The target is an AraC-type DNA-binding protein from Actinomycetes.

Target sequence: MGSCTNATSGDPPEDVPGDRPLPGLWRAVLRPEQLVQDVVRVAYPPTGPLGRWVEQVWSLAWSRPVPPTSSALITHPTLHLTVEAGPPGEVRHGHTLPAALVHGVPVQHRFAPSLPASGWVVGLHLVPGAAADLLGRPADTLTDQVLRWDEIWPGWDLDAVWRADGPAGRAEALETEATRVVGDRVPSPDGQRARSVERLARTERTLRSVEDLAARVALSPRQLQRLCRTHLGVTPRWLLRRARVLDAHELLSSTGASVAEVAAELGWFDQAHLTRDYTAVTGVPPARLRQQRAAT

Starting binder sequence: MKLPVPSYDFSLTGEERYELIVERYGEEIESMSDEELEEFIETYRAKAVNALYGGHPDGEYRFILYQLAKEVLKSRQ

Computed backbone of the complex, before any changes:
């Protein structure tokens, strides 16, 4: 069962999409890396055995302040691990920078970091269901917390990351060390099942209740609750609520449908119930999203 | 109708993500005035970094929007 999730494509098409004419007037947009950048980003899925555990290696750097924002943020129920730097003495997530940190799933806490001056972060976005297998502890013990990497998962040598120059070098250094640390380990059957539960909850519109989801994966509702807490750090009800809110977010963002119409379309009892769930998941009410989209 | 699952599918190439953004939002961005683009760029710089820093899957799409708006504005100079 331990197939790598990022091994989906062999050869690229002979026609590179960036060489074809695009609709409208977007011909100049095919090479974003050619722009002068005050924010630099590197992100890719790892290849090889690391892909069993890590969905994305990513790196980010900024050369001037980044203010916090109050936009809708929809949580992906996985842990991420970061190595972070910024101005001397900055405290972020309760930790003095520079720091290496483990971020549990943010269910109740909203973080809108203010990023003064310049800085950088490099990180690993774990596969859903991977955390308990890798850390040897239930994922829900980390939910809503940001903790020191060396206290939660010792045995890493991050010196090459600290010494690397630039976002790409940091990502490569972190990927190399992560590959060494995870070795030939494979996900447990329960970790794999939890990953499937997260995907089904997110993608299968017919799964509307905890009972529906549990039946699909051949578990009782109680067994499903335990699986999700241990391996995802969230509840099955939270996953289903998030999935519904994802649908609502897309409809509100891409159509002219009213909040009431979206509630009816997607099966909320009424607009008020949608508003409560949407706000709980995203941190902002859906009426605010509509105001922001309308450009005031 | 299917959710925009690509925002949570880390196996997509950067070109696949870019093409989805251009298809969905390209005309809207191109229609903006220079002043609107300047505001959009600063707004989406913050939105992209906030989402990317927090590990939120839509961060990549916000970043592409930010870059796309910068390229459009530069092309008018």
């Amino acid at each position: 069962m331990g197939s790598c999730t990022n091994a989906t494509s062999g050869d690229p098409p002979e026609d590179v999409p960036g060489d074809r004419p695009l609709p409208g007037l977007w011909r100049a947009v095919l090479r974003p890396e050619q722009l002068v950048q005050d924010v630099v980003r590197v992100a890719y899925p790892p290849t090889g055995p690391l892909g069993r555990w890590v969905e994305q290696v990513w790196s980010l750097a900024w050369s001037r302040p980044v203010p916090p924002t109050s936009s809708a943020l929809i949580t992906h129920p996985t842990l991420h691990l970061t190595v972070e730097a910024g101005p001397p003495g900055e405290v972020r997530h309760g930790h003095t920078l520079p720091a290496a940190l483990v971020h549990g799933v943010p269910v109740q806490h909203r973080f809108a970091p203010s990023l003064p001056a310049s800085g950088w972060v490099v990180g690993l976005h774990l596969v859903p269901g991977a955390a308990a297998d890798l850390l040897g502890r239930p994922a829900d013990t980390l939910t809503d917390q940001v903790l020191r990497w060396d206290e939660i998962w010792p045995g890493w040598d991050l010196d090459a990351v600290w010494r690397a120059d630039g976002p790409a070098g940091r990502a490569e250094a972190l990927e190399t060390e992560a590959t060494r640390v995870v070795g030939d380990r494979v996900p447990s059957p329960d970790g794999q099942r939890a990953r499937s539960v997260e995907r089904l909850a997110r993608t299968e519109r017919t799964l509307r209740s905890v009972e529906d989801l549990a039946a699909r994966v051949a578990l009782s509702p109680r067994q499903l609750q335990r699986l999700c807490r241990t391996h995802l750090g969230v509840t099955p009800r939270w996953l289903l609520r998030r999935a519904r809110v994802l649908d609502a977010h897309e409809l509100l963002s891409s159509t002219g449908a009213s909040v009431a119409e979206v509630a009816a379309e997607l099966g909320w009892f009424d607009q008020a119930h949608l508003t409560r769930d949407y706000t709980a998941v995203t941190g902002v009410p859906p009426a605010r999203l509509r105001q922001q989209r309308a450009a005031t | 109708m299917k959710l925009p699952v690509p925002s949570y599918d880390f196996s997509l190439t950067g070109e696949e993500r870019y093409e989805l953004i251009v298809e969905r939002y390209g005309e809207e961005i191109e229609s903006m005035s220079d002043e609107e683009l300047e505001e959009f760029i600063e707004t989406y710089r913050a939105k992209a970094v906030n989402a990317l820093y927090g590990g939120h899957p839509d961060g990549e799409y916000r970043f592409i929007l930010y870059q796309l708006a910068k390229e459009v504005l530069k092309s008018r100079q």

All structures and outcomes described here are model predictions, and none has been measured experimentally.

## Design 1: Y8T and A51D

Binder loop residue Y8 rests against target R202 and L246, while A51, in helix 2, grazes target L73. Predicted affinity falls sharply, and the starting design remains the incumbent. The binder shifts, T8 retains only R202, and D51 has no stable partner. A shortened side chain or a charge near leucine could each be responsible.

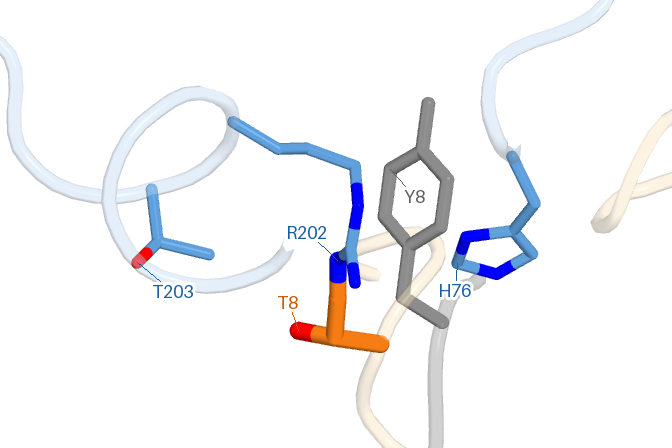
Y8T near target H76, R202 and T203, with the old binder overlaid on the new pose, the old side chain gray, the new one orange and target residues blue. The close-ups each come from a single predicted structure, whose polar contacts are dashed; only those that persist from model to model count as bonds in the text.

## Design 2: L3Y and L52Y

Binder loop residue L3 has no lasting target contact, whereas L52, in helix 2, lies against target R41 and L60. The calculation strongly disfavors this pair, and it is dropped. The model cannot place the binder reliably. Tyrosine may be too bulky at position 52, although L3Y could also contribute.

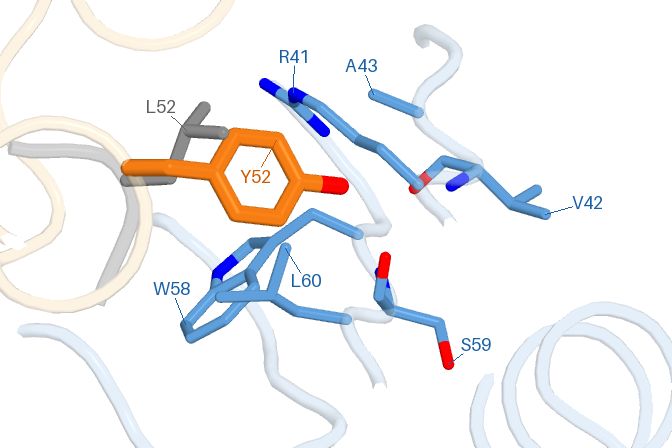
L52Y, overlaid on the earlier pose, near target R41, W58 and L60.

## Design 3: E30K

In binder helix 1, E30 touches target L25. Predicted affinity is essentially unchanged, so the incumbent stays. K30 loses that contact, while binder K2 and F10 gain target R293 and H76. The original contact appears dispensable.

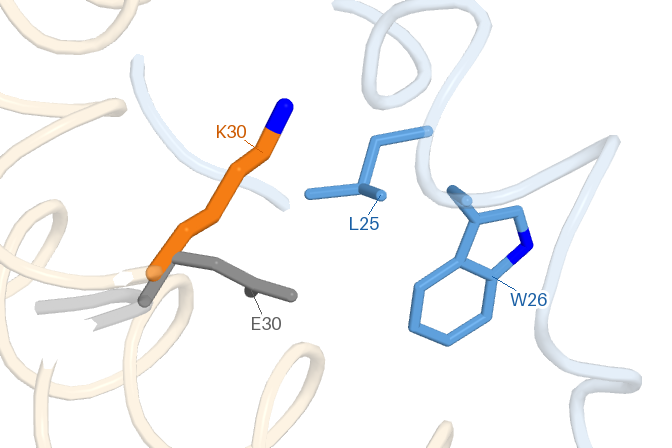
E30K beside target L25 and W26.

## Design 4: V49T and E71D

Binder V49, in helix 2, sits against target V39 and V66, and E71, in helix 3, meets target V29 and L35. This design is predicted to bind much worse and is set aside. In a shifted pose, T49 keeps only V66 and D71 loses its partners. A hydroxyl between valines and a shorter acidic side chain may both weaken nonpolar packing.

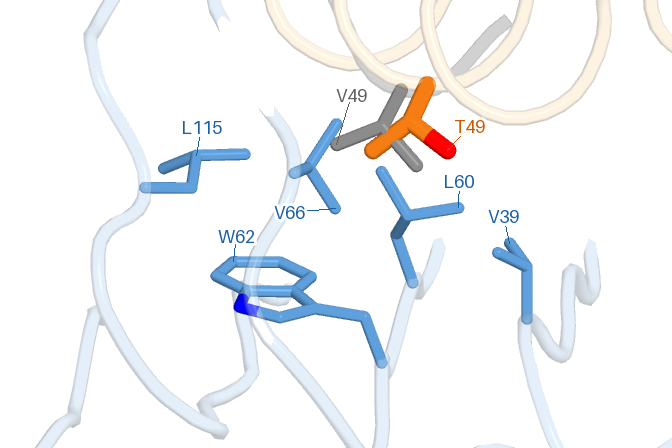
V49T among target V39, W62 and V66.

## Design 5: F10V and E27N

Binder loop residue F10 brushes target E55, Q56 and H76, and E27, in helix 1, has no steady partner. The calculation shows no real preference, and the incumbent is retained. The pose moves and V10 meets target R202, while N27 remains unengaged. Neither original side chain seems essential here.

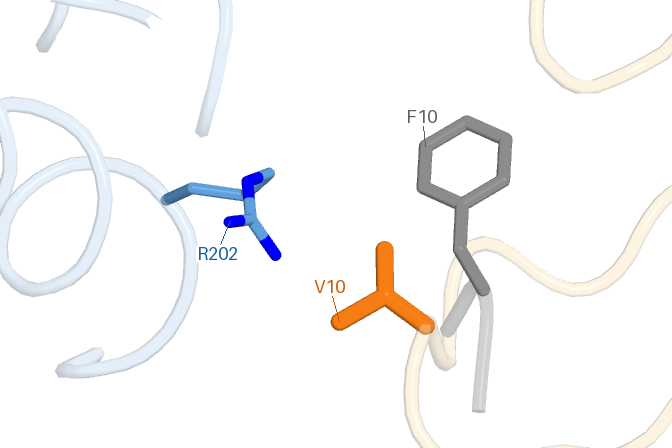
F10V near target R202, with the old binder overlaid on the new pose.

## Design 6: A51I

Binder A51, in helix 2, makes only glancing contact with target L73. By the model, the mutant is far less likely to bind, and alanine stays. I51 finds no stable contact, the pose shifts, and binder H56 and R62 lose target L73 and the A72 backbone, respectively. Since the aspartate variant also fared badly, this position probably has little room for a larger side chain.

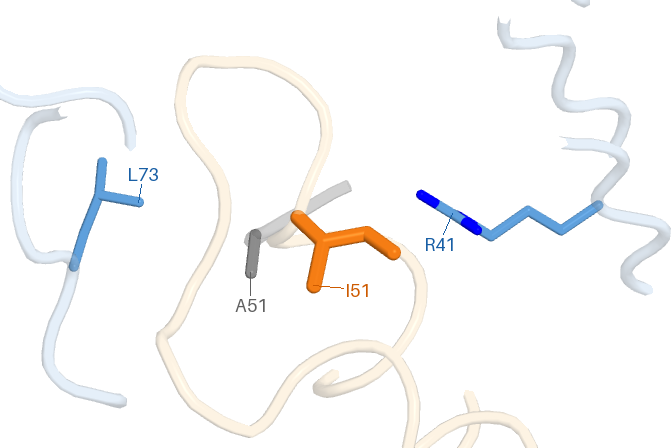
A51I near target R41 and L73.

## Design 7: F10I and F63Y

Binder F10 lightly touches target E55, Q56 and H76 from its loop, and F63, in helix 3, covers target V39 and R41. Predicted affinity holds level, leaving the incumbent in place. I10 skims target M1 and R202. Y63 keeps the packing and hydrogen-bonds to the V39 backbone, but binder E60 loses its salt bridge to R41, which may offset the gain.

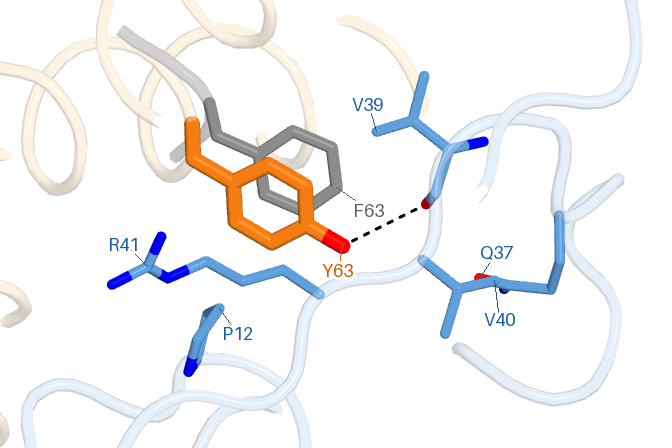
F63Y beside target V39 and R41.

## Design 8: E19D and R45E

Binder E19, in helix 1, has no persistent partner. R45, in helix 2, forms a salt bridge with target D38, hydrogen-bonds to the target backbone at R64 and P65, and lies against V39 and the like-charged R64. The design is far inferior by the score and is discarded. No dependable pose emerges. The likelier cause is R45E, since glutamate would repel D38 and cannot donate those hydrogen bonds.

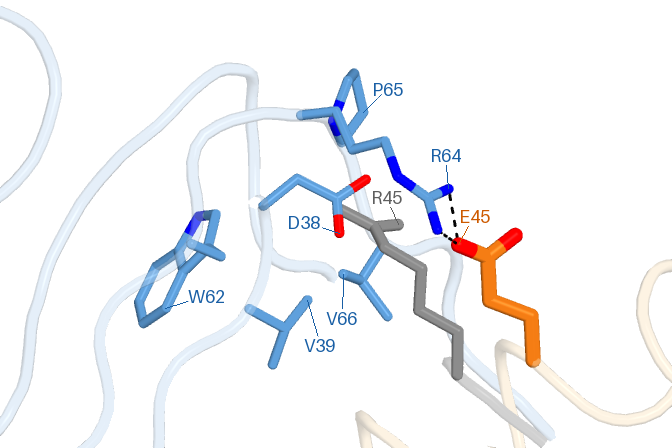
R45E near target D38, R64 and P65.

## Design 9: Y53A and E71Q

Binder Y53, in helix 2, hydrogen-bonds to target E84 and R92 and touches P113 and V121. E71, in helix 3, contacts target V29 and L35. Predicted affinity rises, and this design becomes the incumbent. The binder repositions, with A53 and V49 both meeting target W62, F10 reaching H125, and Q71 keeping V29. Removing the ring may let helix 2 settle against the tryptophan, though removing the charge at position 71 could also help.

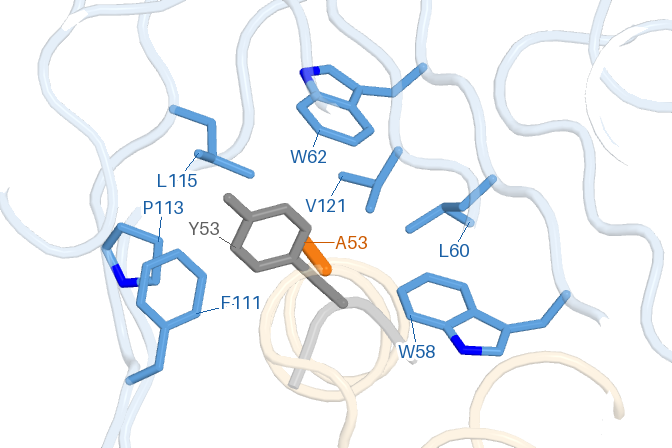
Y53A near target W62, P113 and V121.

## Design 10: F63L

Binder F63, in helix 3, lies across target V39 and R41. The calculation favors the mutation, which is carried forward. L63 keeps both partners. Elsewhere, binder P4 meets target S253, and Y8 and the V5 backbone hydrogen-bond to target Q56 and H249, respectively, as other N-terminal contacts lapse. Leucine may fit better than either aromatic residue, but the local contacts do not explain the gain.

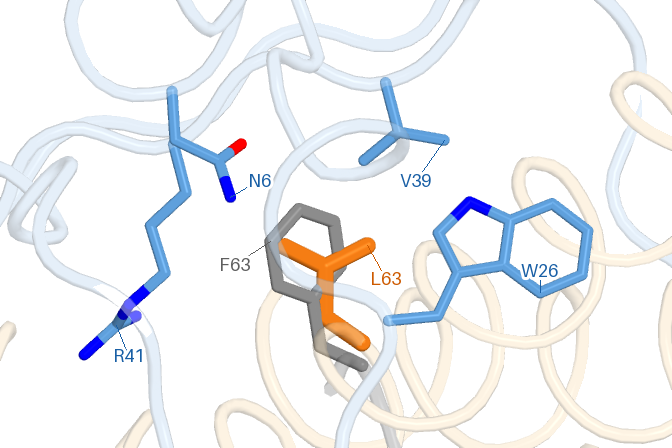
F63L beside target V39 and R41.

## Design 11: K2E and K70I

Binder K2, in the N-terminal loop, grazes target R293, and K70, in helix 3, hydrogen-bonds to the backbone of target V36. This design is predicted to bind better and replaces the incumbent. E2 touches target S71 and L289, hydrogen-bonds to the A72 backbone, and pairs its own backbone with those of R288 and R290. Binder M1 and L3 also engage target R290, while I70 has no steady partner. An acid plausibly suits this arginine-rich stretch better than lysine, although the mutations are not tested separately.

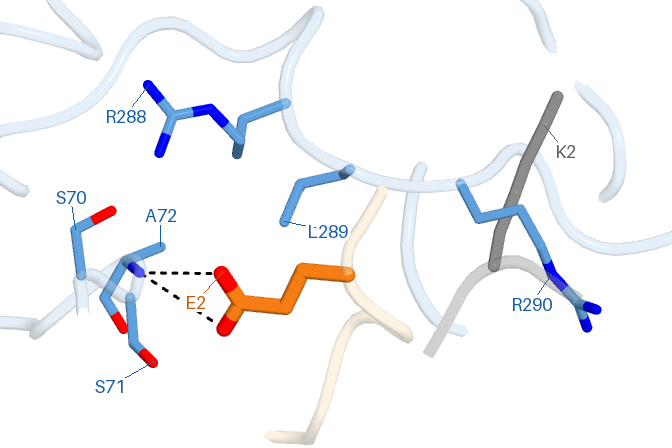
K2E near target A72, R288, L289 and R290, with the old binder overlaid on the new pose.

## Design 12: E28L and G54S

Binder E28, in helix 1, forms a salt bridge with target R290, and G54, in helix 2, brushes target H80 and H93. Predicted affinity barely moves, and neither mutation is kept. In a shifted pose, S54 meets target P113, but L28 has no partner and several N-terminal contacts disappear. These gains and losses may cancel.

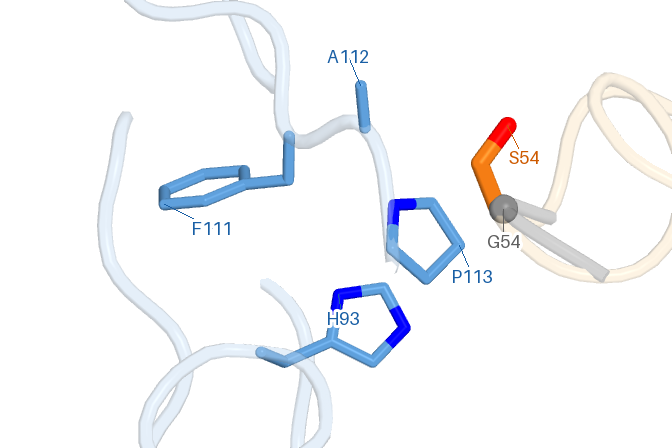
G54S near target H93 and P113.

## Design 13: R45N and P57R

Binder R45, in helix 2, pairs with target D38 and hydrogen-bonds to the target backbone at R64 and P65. P57, in helix 3, rests against target H76 and H125. The calculation heavily disfavors the design, so the incumbent stands. The binder has no well-defined placement. Asparagine lacks arginine's reach and charge, which fits the result with glutamate, but losing the proline may matter too.

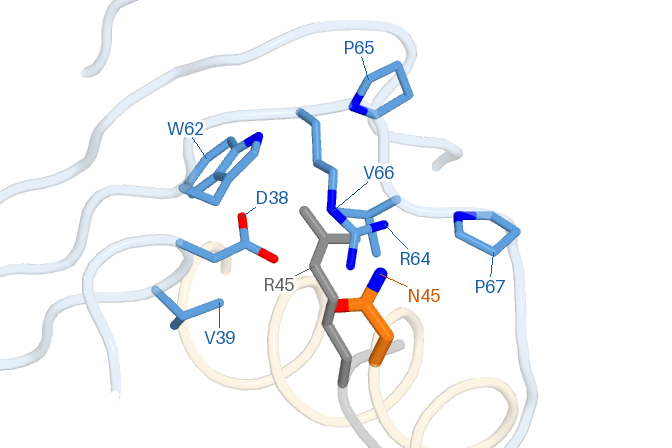
R45N, overlaid on the earlier pose, near target D38, R64 and P65.

## Design 14: E19Y and R24T

In binder helix 1, E19 skims target P21 and L22, while R24 touches target S253 and S254 and hydrogen-bonds to the S253 backbone. The design is about level by the score and is not adopted. Y19 leans on L22, T24 only grazes target Q292, and binder Y18 and Q71 lose target V29 and L35, respectively. The new packing may compensate for these losses.

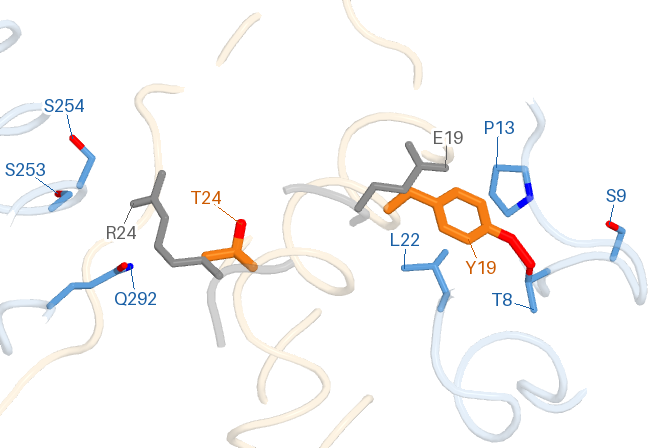
E19Y and R24T near target L22, S253, S254 and Q292.

## What the predictions favor

Design 11 is the best overall, carrying K2E, Y53A, F63L, K70I and E71Q. It is predicted to bind far better than the starting design, with a confidently modelled interface.

Final binder sequence: MELPVPSYDFSLTGEERYELIVERYGEEIESMSDEELEEFIETYRAKAVNALAGGHPDGEYRLILYQLAIQVLKSRQ

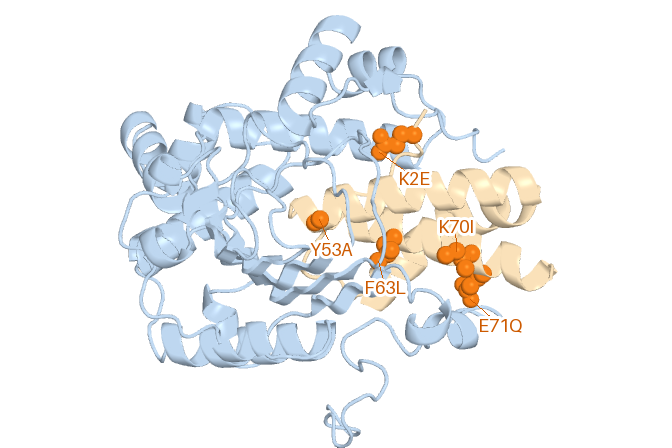
The final complex, with the target pale blue, the binder pale orange and side chains that differ from the start as orange spheres.

The predictions favor an interface centered on binder helix 2. Position 45 appears to need arginine's length and charge to reach target D38 and the neighboring loop backbone. Compact nonpolar side chains suit the adjacent surface: V49 and A53 against target W62, A51 against L73, L52 against R41 and L60, and, from helix 3, L63 against V39 and R41. In the N-terminal loop, the favored designs place glutamate at position 2, beside target R288 to R290.

The calculations argue most directly against enlarging A51. Replacing R45, introducing polarity at V49, adding bulk at L52, and shortening residue 8 or 71 also look risky, though each was tested only alongside another mutation. Positions 10, 27 and 30 appear tolerant in the starting design.